Q: The target is a toxin from the Bacteroidota/Chlorobiota group, possibly a single domain of it.

Target sequence: MAEYKLTNKAVEDISKIWDYTFEVWSENQADKYYDELISNCQEIAENPDLRKSYEGISKQLLGMKANRHIIFYRTLSESYVEITRILHERMDLKKRITE

Starting antibody Fv, numbered sequentially along each chain: VH: EVQLVESGGGLVQPGGSLRLSCAASGFTSRVYIINWVRQAPGKGLEWVGEILIVRSLHTTHYAESVKGRFTISRDDSKNSLYLQMNSLKTEDTAVYYCARRYLFGDPDFGPDGGFAPWGQGTTVTVSS VL: DIVMTQTPLSLSVTPGQPASISCKSSQSVTHDDGDNYLNWVLQKPGQSPQRLIYEASKRASGVPDRFSGSGSGTDFTLKISRVEAEDVGVYYCMQDRSFLTFGQGTKLEIK

Predicted starting complex, target first:
């Protein structure tokens, strides 16, 4: 089965998204959105080639939109996908990814 | 500094079960990653699995050699993590470590990366 | 899985002489921001592993400056400028970009 792994920065990203959703909405919404993001990561692992290219930002970088966020990833092998970052679509994506 | 103490090792027959504990102290972060790593006698280090903790939620991943047999879990009330080992084989004989990877900006250790200090491990012997 | 390959697997060194250990990965362990997910640990006889180098080149707290790490991408090196008796043990490189995988270990002995 194909698998994914979040980088340390992607873990920080999803934690901050949880905190924001909790503050603005509720704990139930924060948990729900977290589960949605994790489910999208698994979907990416299973079908990595059907997503948008972001090679203008970094070599071999791909992305999938999930609600207001983009899940950035890279295929490391046939069985593994690296989730590089999870960023809000309105952020300066190039700066956030390459900083 | 973060402290990790492994316990629960022992002698068990093939096909048996054993539960290891990883007791954590000095943790203030509610988001962290704990890895289980093992070392068979006279051999190198081998990754077993990880648990990513985000508040009340968690996500686990396992090495192919232990999938379906080993389960990582936590007990929120005791600030402890467990490695449940079922259907044990002689090749599971090893010293087992739990290791914490520091996240960037980790409040438990500041801005440094890398891993928290390794504990002494706990020994599992699977023998007839 | 990212495979880590160390060379040599064994070293015998006269005290005061330098030592060098190579670690190669099957895939890049360098992140988009230039960070290297490459670590070195030392396991002294009868002890658990201890931290040595993280992010390819940063010394863990308490590690003497005679230890240095370098490299990026797929090729990494650990150097000991002057080997001392206390440096004996097994050195492992470890990548933490895609879970954890370890090199086979390099046993360092004193001649």
């Amino acid at each position: 089965m194909a698998e994914y792994k979040l980088t340390n920065k992607a873990v920080e990203d999803i934690s901050k998204i949880w905190d924001y959703t909790f503050e603005v909405w509720s704990e139930n919404q924060a948990d729900k959105y977290y589960d949605e993001l994790i489910s999208n990561c698994q979907e990416i692992a299973e079908n990595p080639d059907l997503r948008k290219s972001y090679e203008g930002i970094s070599k071999q970088l791909l992305g999938m939109k999930a609600n207001r966020h983009i899940i950035f990833y890279r295929t490391l092998s046939e069985s593994y996908v690296e989730i590089t970052r999870i960023l809000h679509e309105r952020m300066d994506l190039k700066k956030r990814i390459t900083e | 500094e973060v402290q990790l103490v492994e316990s629960g090792g022992g002698l068990v027959q093939p096909g048996g079960s054993l539960r290891l504990s990883c007791a954590a102290s000095g943790f203030t972060s509610r988001v962290y990653i704990i890895n289980w790593v093992r070392q068979a006698p006279g051999k190198g280090l081998e990754w077993v699995g990880e648990i990513l903790i985000v508040r009340s939620l968690h996500t686990t991943h396992y090495a192919e050699s232990v999938k379906g047999r080993f389960t990582i879990s936590r007990d929120d009330s005791k600030n402890s993590l467990y490695l449940q080992m079922n259907s044990l084989k002689t090749e599971d004989t090893a010293v087992y470590y739990c290791a914490r990877r520091y996240l960037f900006g980790d409040p438990d250790f500041g801005p440094d990366g890398g891993f928290a200090p390794w504990g002494q491990g706990t020994t599992v012997t699977v023998s007839s | 899985d990212i495979v880590m390959t160390q060379t040599p697997l064994s070293l015998s060194v006269t005290p005061g002489q330098p030592a060098s250990i190579s670690c190669k990965s099957s895939q890049s362990v360098t992140h988009d921001d230039g960070d290297n997910y490459l670590n070195w640990v030392l396991q002294k006889p009868g002890q658990s592993p201890q931290r040595l180098i993280y992010e390819a080149s940063k010394r863990a707290s308490g590690v003497p400056d005679r230890f240095s790490g370098s490299g990026s991408g797929t090729d990494f090196t650990l150097k000991i400028s002057r080997v001392e008796a206390e440096d004996v043990g097994v050195y492992y490189c470890m990548q933490d970009r895609s879970f954890l995988t370890f090199g086979q270990g390099t046993k360092l002995e004193i001649k």

A: Every structure and outcome here is a computed prediction, with no binding measurements behind it.

Q: Does light H31Y hurt binding?

A: No, predicted binding is essentially unchanged. In CDR-L1, light His31 rests against the target's Thr7. Tyrosine instead meets target Lys9, Thr84 and Arg85 and hydrogen-bonds to the Thr84 backbone. Light Tyr37 gains contact with target Asn8, while light Gln27 loses its hydrogen bond to the backbone of target Leu76. The starting design remains the incumbent.

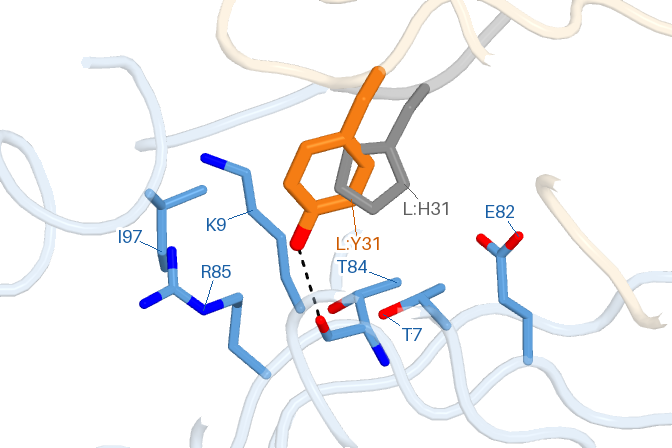
Light H31Y near target Thr7, Lys9, Thr84 and Arg85, with the old side chain gray, the new one orange and target residues blue. Only one of the repeated predictions is pictured each time, with dashes for its possible hydrogen bonds; the description keeps to bonds found in a majority of the models.

Q: Would heavy L103S be preferred over the incumbent?

A: No, neither is predicted to bind better, so leucine stays. Heavy Leu103 in CDR-H3 lies against Asn8 and Val11 on a target helix, whereas serine only grazes Val11. New contacts elsewhere, including a hydrogen bond from heavy His61 to the backbone of target Tyr4, may offset the lost packing.

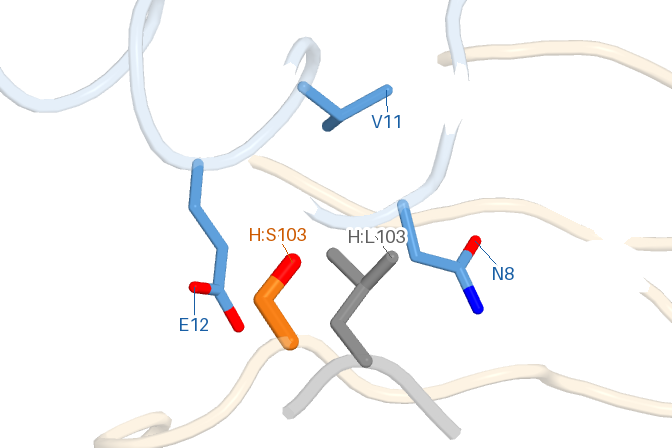
Heavy L103S with target Asn8, Val11 and Glu12.

Q: Would one anticipate light R97V to bind less well?

A: Yes, weaker binding is predicted, and the swap is dropped. Light Arg97 in CDR-L3 forms a salt bridge with target Glu82, despite the nearby positive charge of target Arg74. Valine cannot supply that pairing, which may explain the decline. This candidate cannot be placed reliably on the target, so its contacts are unknown.

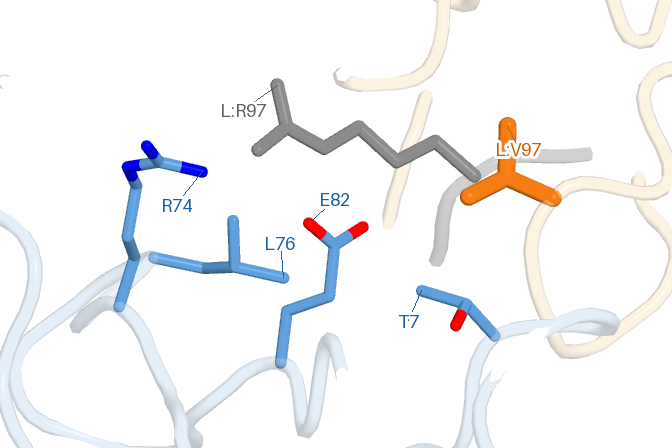
Light R97V with target Arg74, Leu76 and Glu82.

Q: Does light D96Y make this a weaker binder?

A: No, modelled binding is about the same, and the incumbent stands. Light Asp96 in CDR-L3 has no consistent target contact, and even the much larger tyrosine only brushes target Asn8. The position appears to lie at the margin of the interface.

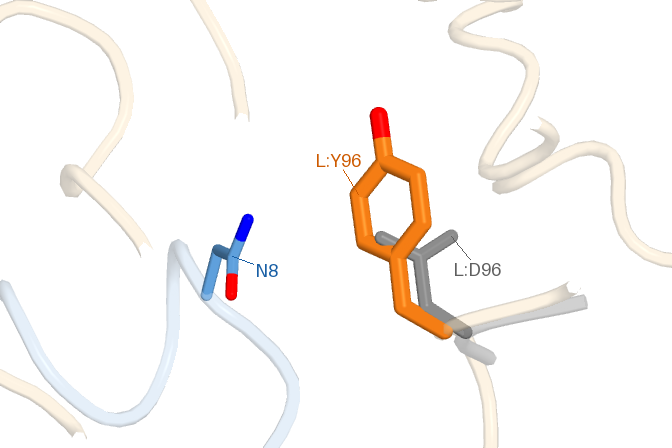
Light D96Y with target Asn8.

Q: Does light D32Q hurt binding?

A: Yes, it hurts predicted binding, so aspartate stays. Light Asp32 in CDR-L1 hydrogen-bonds to target Ser58 and forms a salt bridge with target Arg74. Glutamine can make hydrogen bonds but is neutral, suggesting that the charge matters. That remains an inference, because this candidate's binding geometry is too uncertain to read.

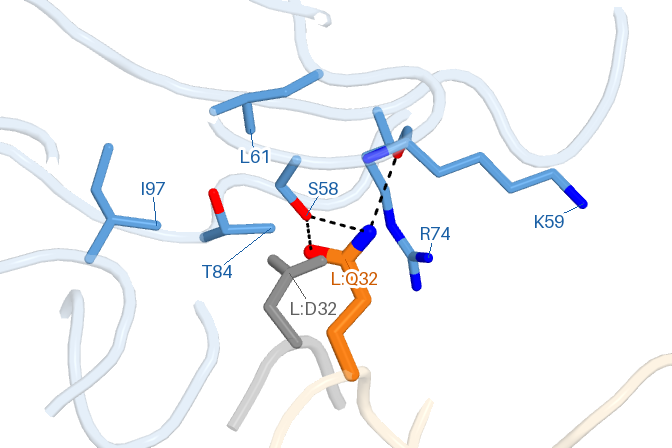
Light D32Q with target Ser58 and Arg74.

Q: Would light H31T be preferred for engaging the target?

A: No, it and the incumbent are predicted to bind alike, and histidine remains. Threonine gives up histidine's contact with target Thr7 and scarcely reaches target Glu82. Light Arg97 may compensate, as it now touches target Leu76 and uses its backbone to hydrogen-bond to target Tyr80.

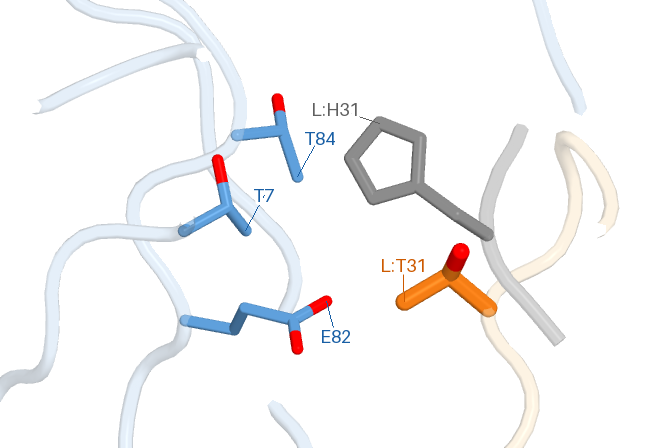
Light H31T with target Thr7, Glu82 and Thr84.

Q: Would one expect light D33A to bind less well?

A: No, comparable binding is expected, and the incumbent stays. Light Asp33 in CDR-L1 forms a salt bridge with target Lys9, while alanine simply sits against Lys9 and target Glu99. Heavy His61 and light Tyr37 also gain contacts. This salt bridge therefore seems replaceable.

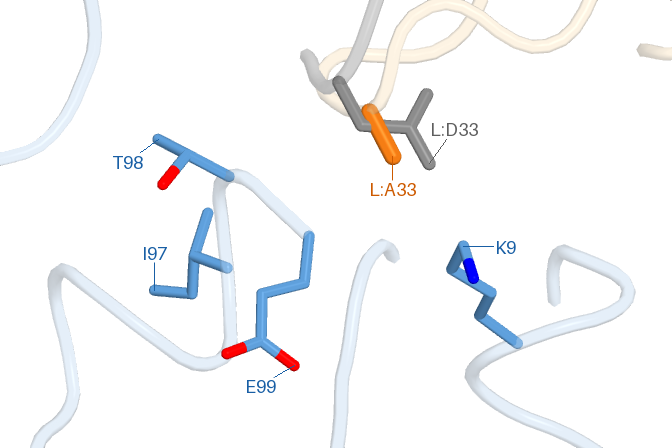
Light D33A with target Lys9 and Glu99.

Q: Does heavy F104K make this a weaker binder?

A: No, it is predicted to be a stronger one, and it becomes the incumbent. Heavy Phe104 in CDR-H3 hardly reaches target Glu12, but with lysine the backbone at this position hydrogen-bonds to it. Heavy Ile33 gains contact with target Val11, and light His31 with target Lys9 and Arg85.

A flexible, positive residue plausibly suits a glutamate neighbour better than a nonpolar ring does. The gain comes even though the lysine lies near the like-charged target Lys9 and heavy Glu50 loses its salt bridge to target Lys5.

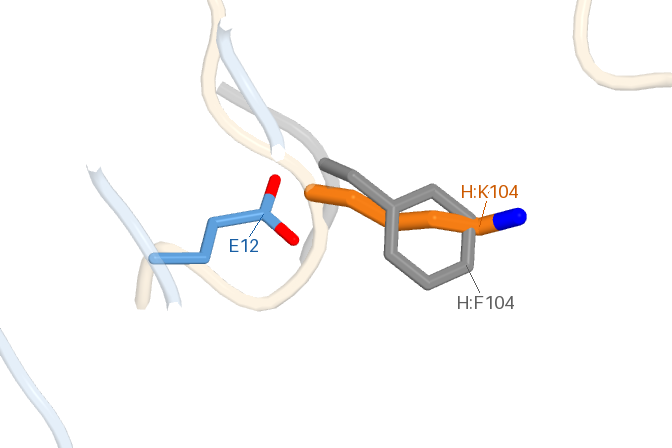
Heavy F104K with target Glu12.

Q: Would adding light S98T be preferred over this new incumbent?

A: No, the predictions favor neither, so serine is kept. Light Ser98 in CDR-L3 touches target Lys5 and Thr7. Threonine, with its extra methyl group, touches target Thr7 and Glu82, apparently an even exchange.

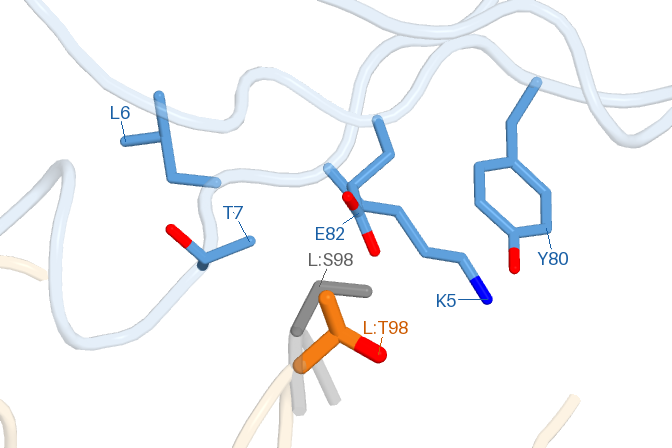
Light S98T with target Lys5, Thr7 and Glu82.

Q: Would one anticipate weaker binding from heavy V54Y?

A: Yes, weaker binding is predicted, and valine stays. Heavy Val54 in CDR-H2 nestles against target Trp18 and Tyr34. Tyrosine keeps both and adds contact with target Ser15, including a hydrogen bond to its backbone. However, heavy Thr59 loses its hydrogen bond to target Tyr34, and light Arg97 its backbone pairing with target Asn8. Accommodating the bulky ring may shift how the antibody sits.

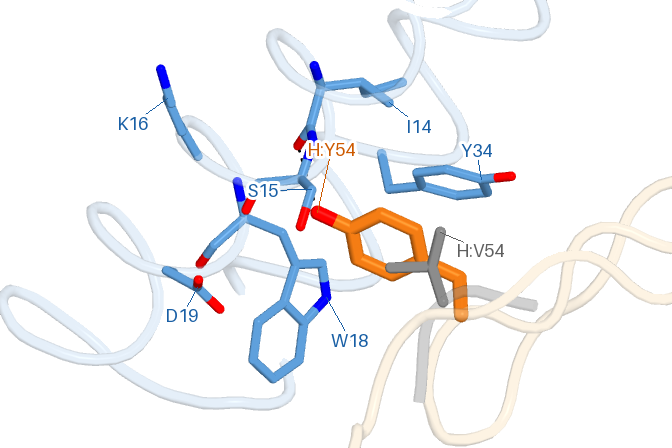
Heavy V54Y with target Ser15, Trp18 and Tyr34.

Q: Does light H31F weaken the binder?

A: No, it strengthens predicted binding and is carried forward with heavy F104K. Light His31 by now contacts target Lys9, Thr84 and Arg85, while phenylalanine lies against target Thr7 and Lys9. Farther away, heavy Arg30 and Val31 gain contact with target Trp18, although heavy Thr59 and Arg101 lose hydrogen bonds.

A nonpolar ring may suit the methyl of Thr7 and the hydrocarbon stem of Lys9. Tyrosine brings no predicted gain here in the starting design, so either its hydroxyl or the absence of heavy F104K could account for the difference.

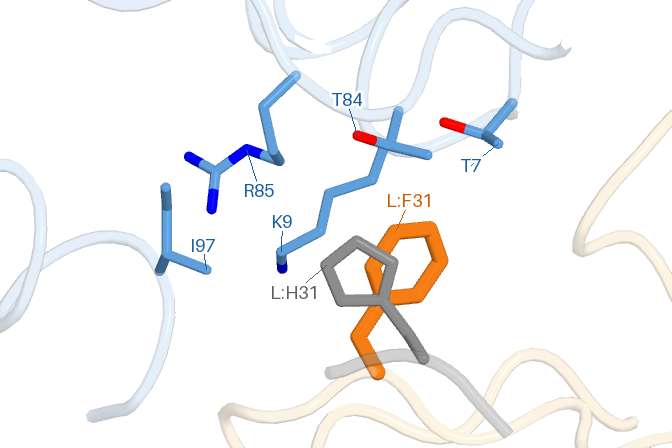
Light H31F with target Thr7, Lys9, Thr84 and Arg85.

Q: Does heavy R55G hurt binding?

A: No, it is predicted to help, and this candidate becomes the incumbent. Heavy Arg55 in CDR-H2 leans on target Trp18 and forms salt bridges with target Glu27 and Asp31. Glycine only skims those residues, but the backbone of neighbouring heavy Ser56 now hydrogen-bonds to Asp31. Heavy Lys67 also loses its salt bridge to target Glu3. The contacts alone do not explain the gain, though glycine's flexibility may let the loop settle more comfortably.

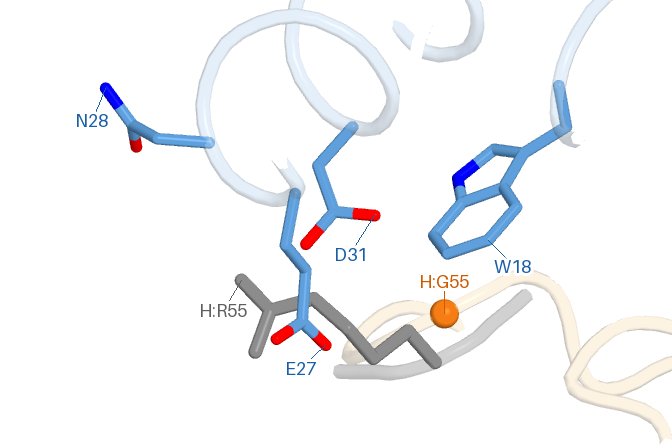
Heavy R55G with target Trp18, Glu27 and Asp31.

Q: Would light D96Y be preferred in this changed setting?

A: No, neither it nor the incumbent has a predicted edge, so aspartate stays. Both side chains make only glancing contact with target Asn8. Light Asp35 gains contact with target Lys9, to no evident benefit.

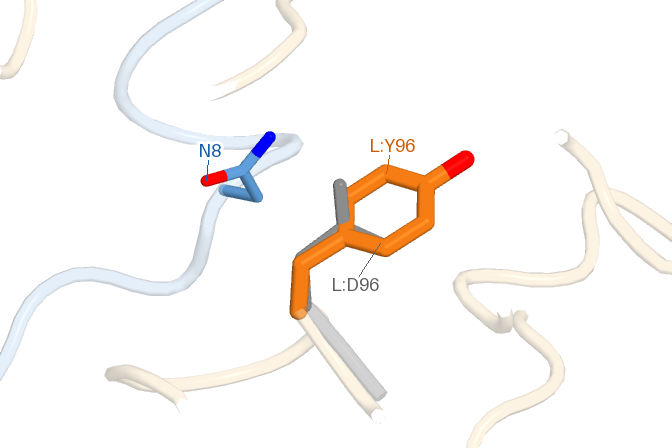
Light D96Y beside target Asn8.

Q: Would one expect heavy R30K to bind less well?

A: No, similar binding is expected, and arginine is retained. Heavy Arg30 in CDR-H1 lies against target Trp18 and forms a salt bridge with target Glu27. Lysine keeps only the Trp18 contact, suggesting that this salt bridge adds little.

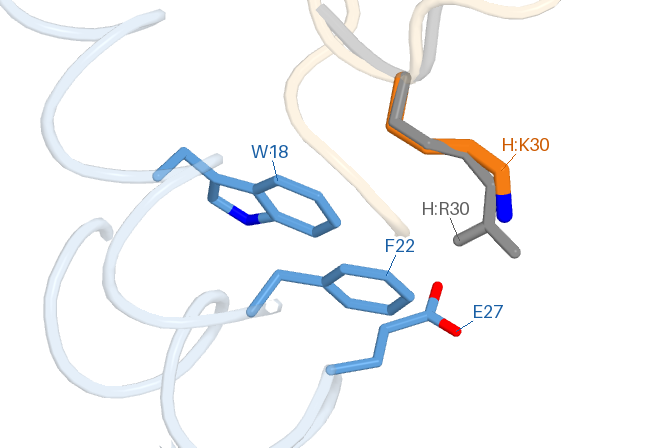
Heavy R30K with target Trp18, Phe22 and Glu27.

Q: Does heavy L57Y make this a weaker binder?

A: No, computed binding is essentially unchanged, and leucine stays. Heavy Leu57 in CDR-H2 rests on target Asp31 and Tyr34. Tyrosine preserves those contacts and extends to target Asp35, so there seems to be room for a ring but little reward for it.

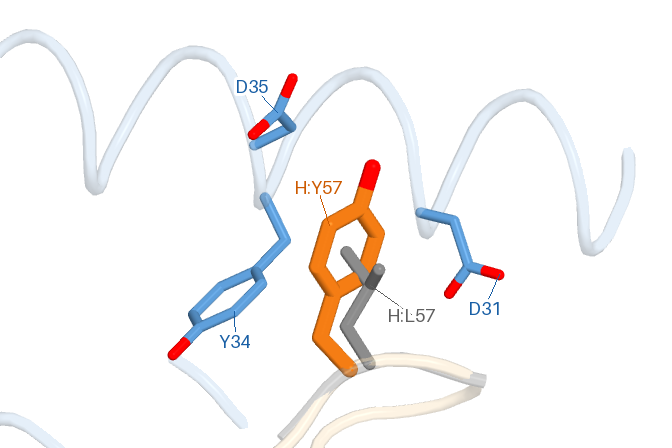
Heavy L57Y with target Asp31, Tyr34 and Asp35.

Q: Does light D96L hurt binding?

A: No, predicted binding is much the same, and the incumbent holds. Leucine sits against target Asn8, which light Asp96 only grazes, and heavy Arg101 regains a hydrogen bond to that asparagine. As with tyrosine, changing this side chain appears to matter little.

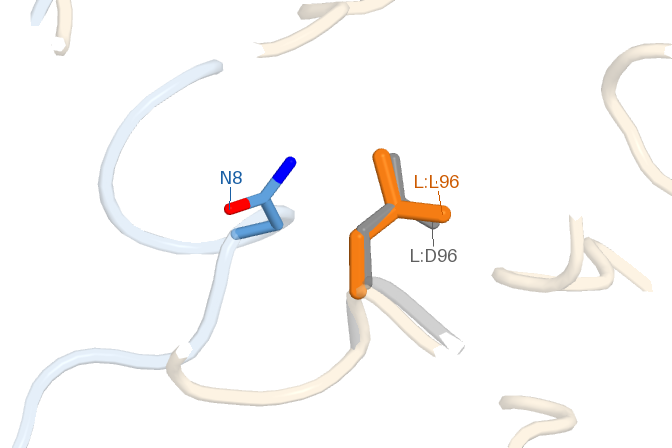
Light D96L with target Asn8.

Q: Which candidate ranks best overall?

A: The one combining heavy F104K, light H31F and heavy R55G. It is predicted to bind far better than the starting design, and its interface is modelled with confidence.

Its sequence: VH: EVQLVESGGGLVQPGGSLRLSCAASGFTSRVYIINWVRQAPGKGLEWVGEILIVGSLHTTHYAESVKGRFTISRDDSKNSLYLQMNSLKTEDTAVYYCARRYLKGDPDFGPDGGFAPWGQGTTVTVSS VL: DIVMTQTPLSLSVTPGQPASISCKSSQSVTFDDGDNYLNWVLQKPGQSPQRLIYEASKRASGVPDRFSGSGSGTDFTLKISRVEAEDVGVYYCMQDRSFLTFGQGTKLEIK

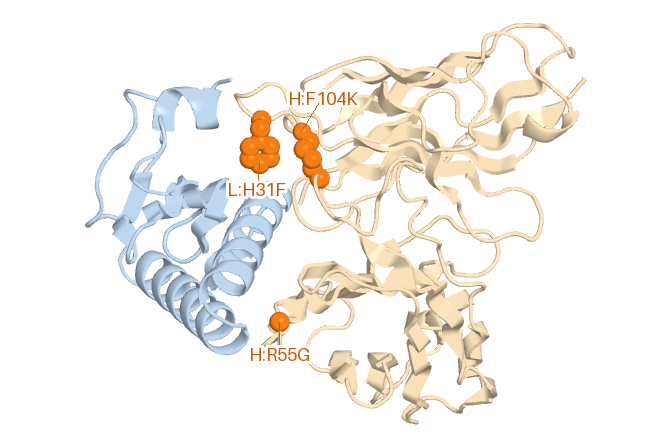
The whole final complex, with the target pale blue, the binder pale orange and the side chains that differ from the start as orange spheres.

Q: What does this target want from a binder?

A: The predictions favor complementary charges at the target's strands, with light Asp32 facing target Arg74 and light Arg97 facing target Glu82. Around the target's stretch from Thr7 to Glu12, they favor a nonpolar ring, light Phe31, against Thr7 and Lys9, and lysine over phenylalanine at heavy 104, beside Glu12. Near target Trp18, Asp31 and Tyr34, they favor compact CDR-H2 residues: heavy Val54 against the aromatic rings, then heavy Gly55, with heavy Ser56 hydrogen-bonding to Asp31.

The swaps predicted to be worth avoiding are those that remove the charge at light 32 or 97 or put a bulky ring at heavy 54. Light 33, 96 and 98 and heavy 30, 57 and 103 tolerate the alternatives examined. Extra contacts alone are a poor guide to predicted binding, so each swap is best judged by its effect on the whole interface.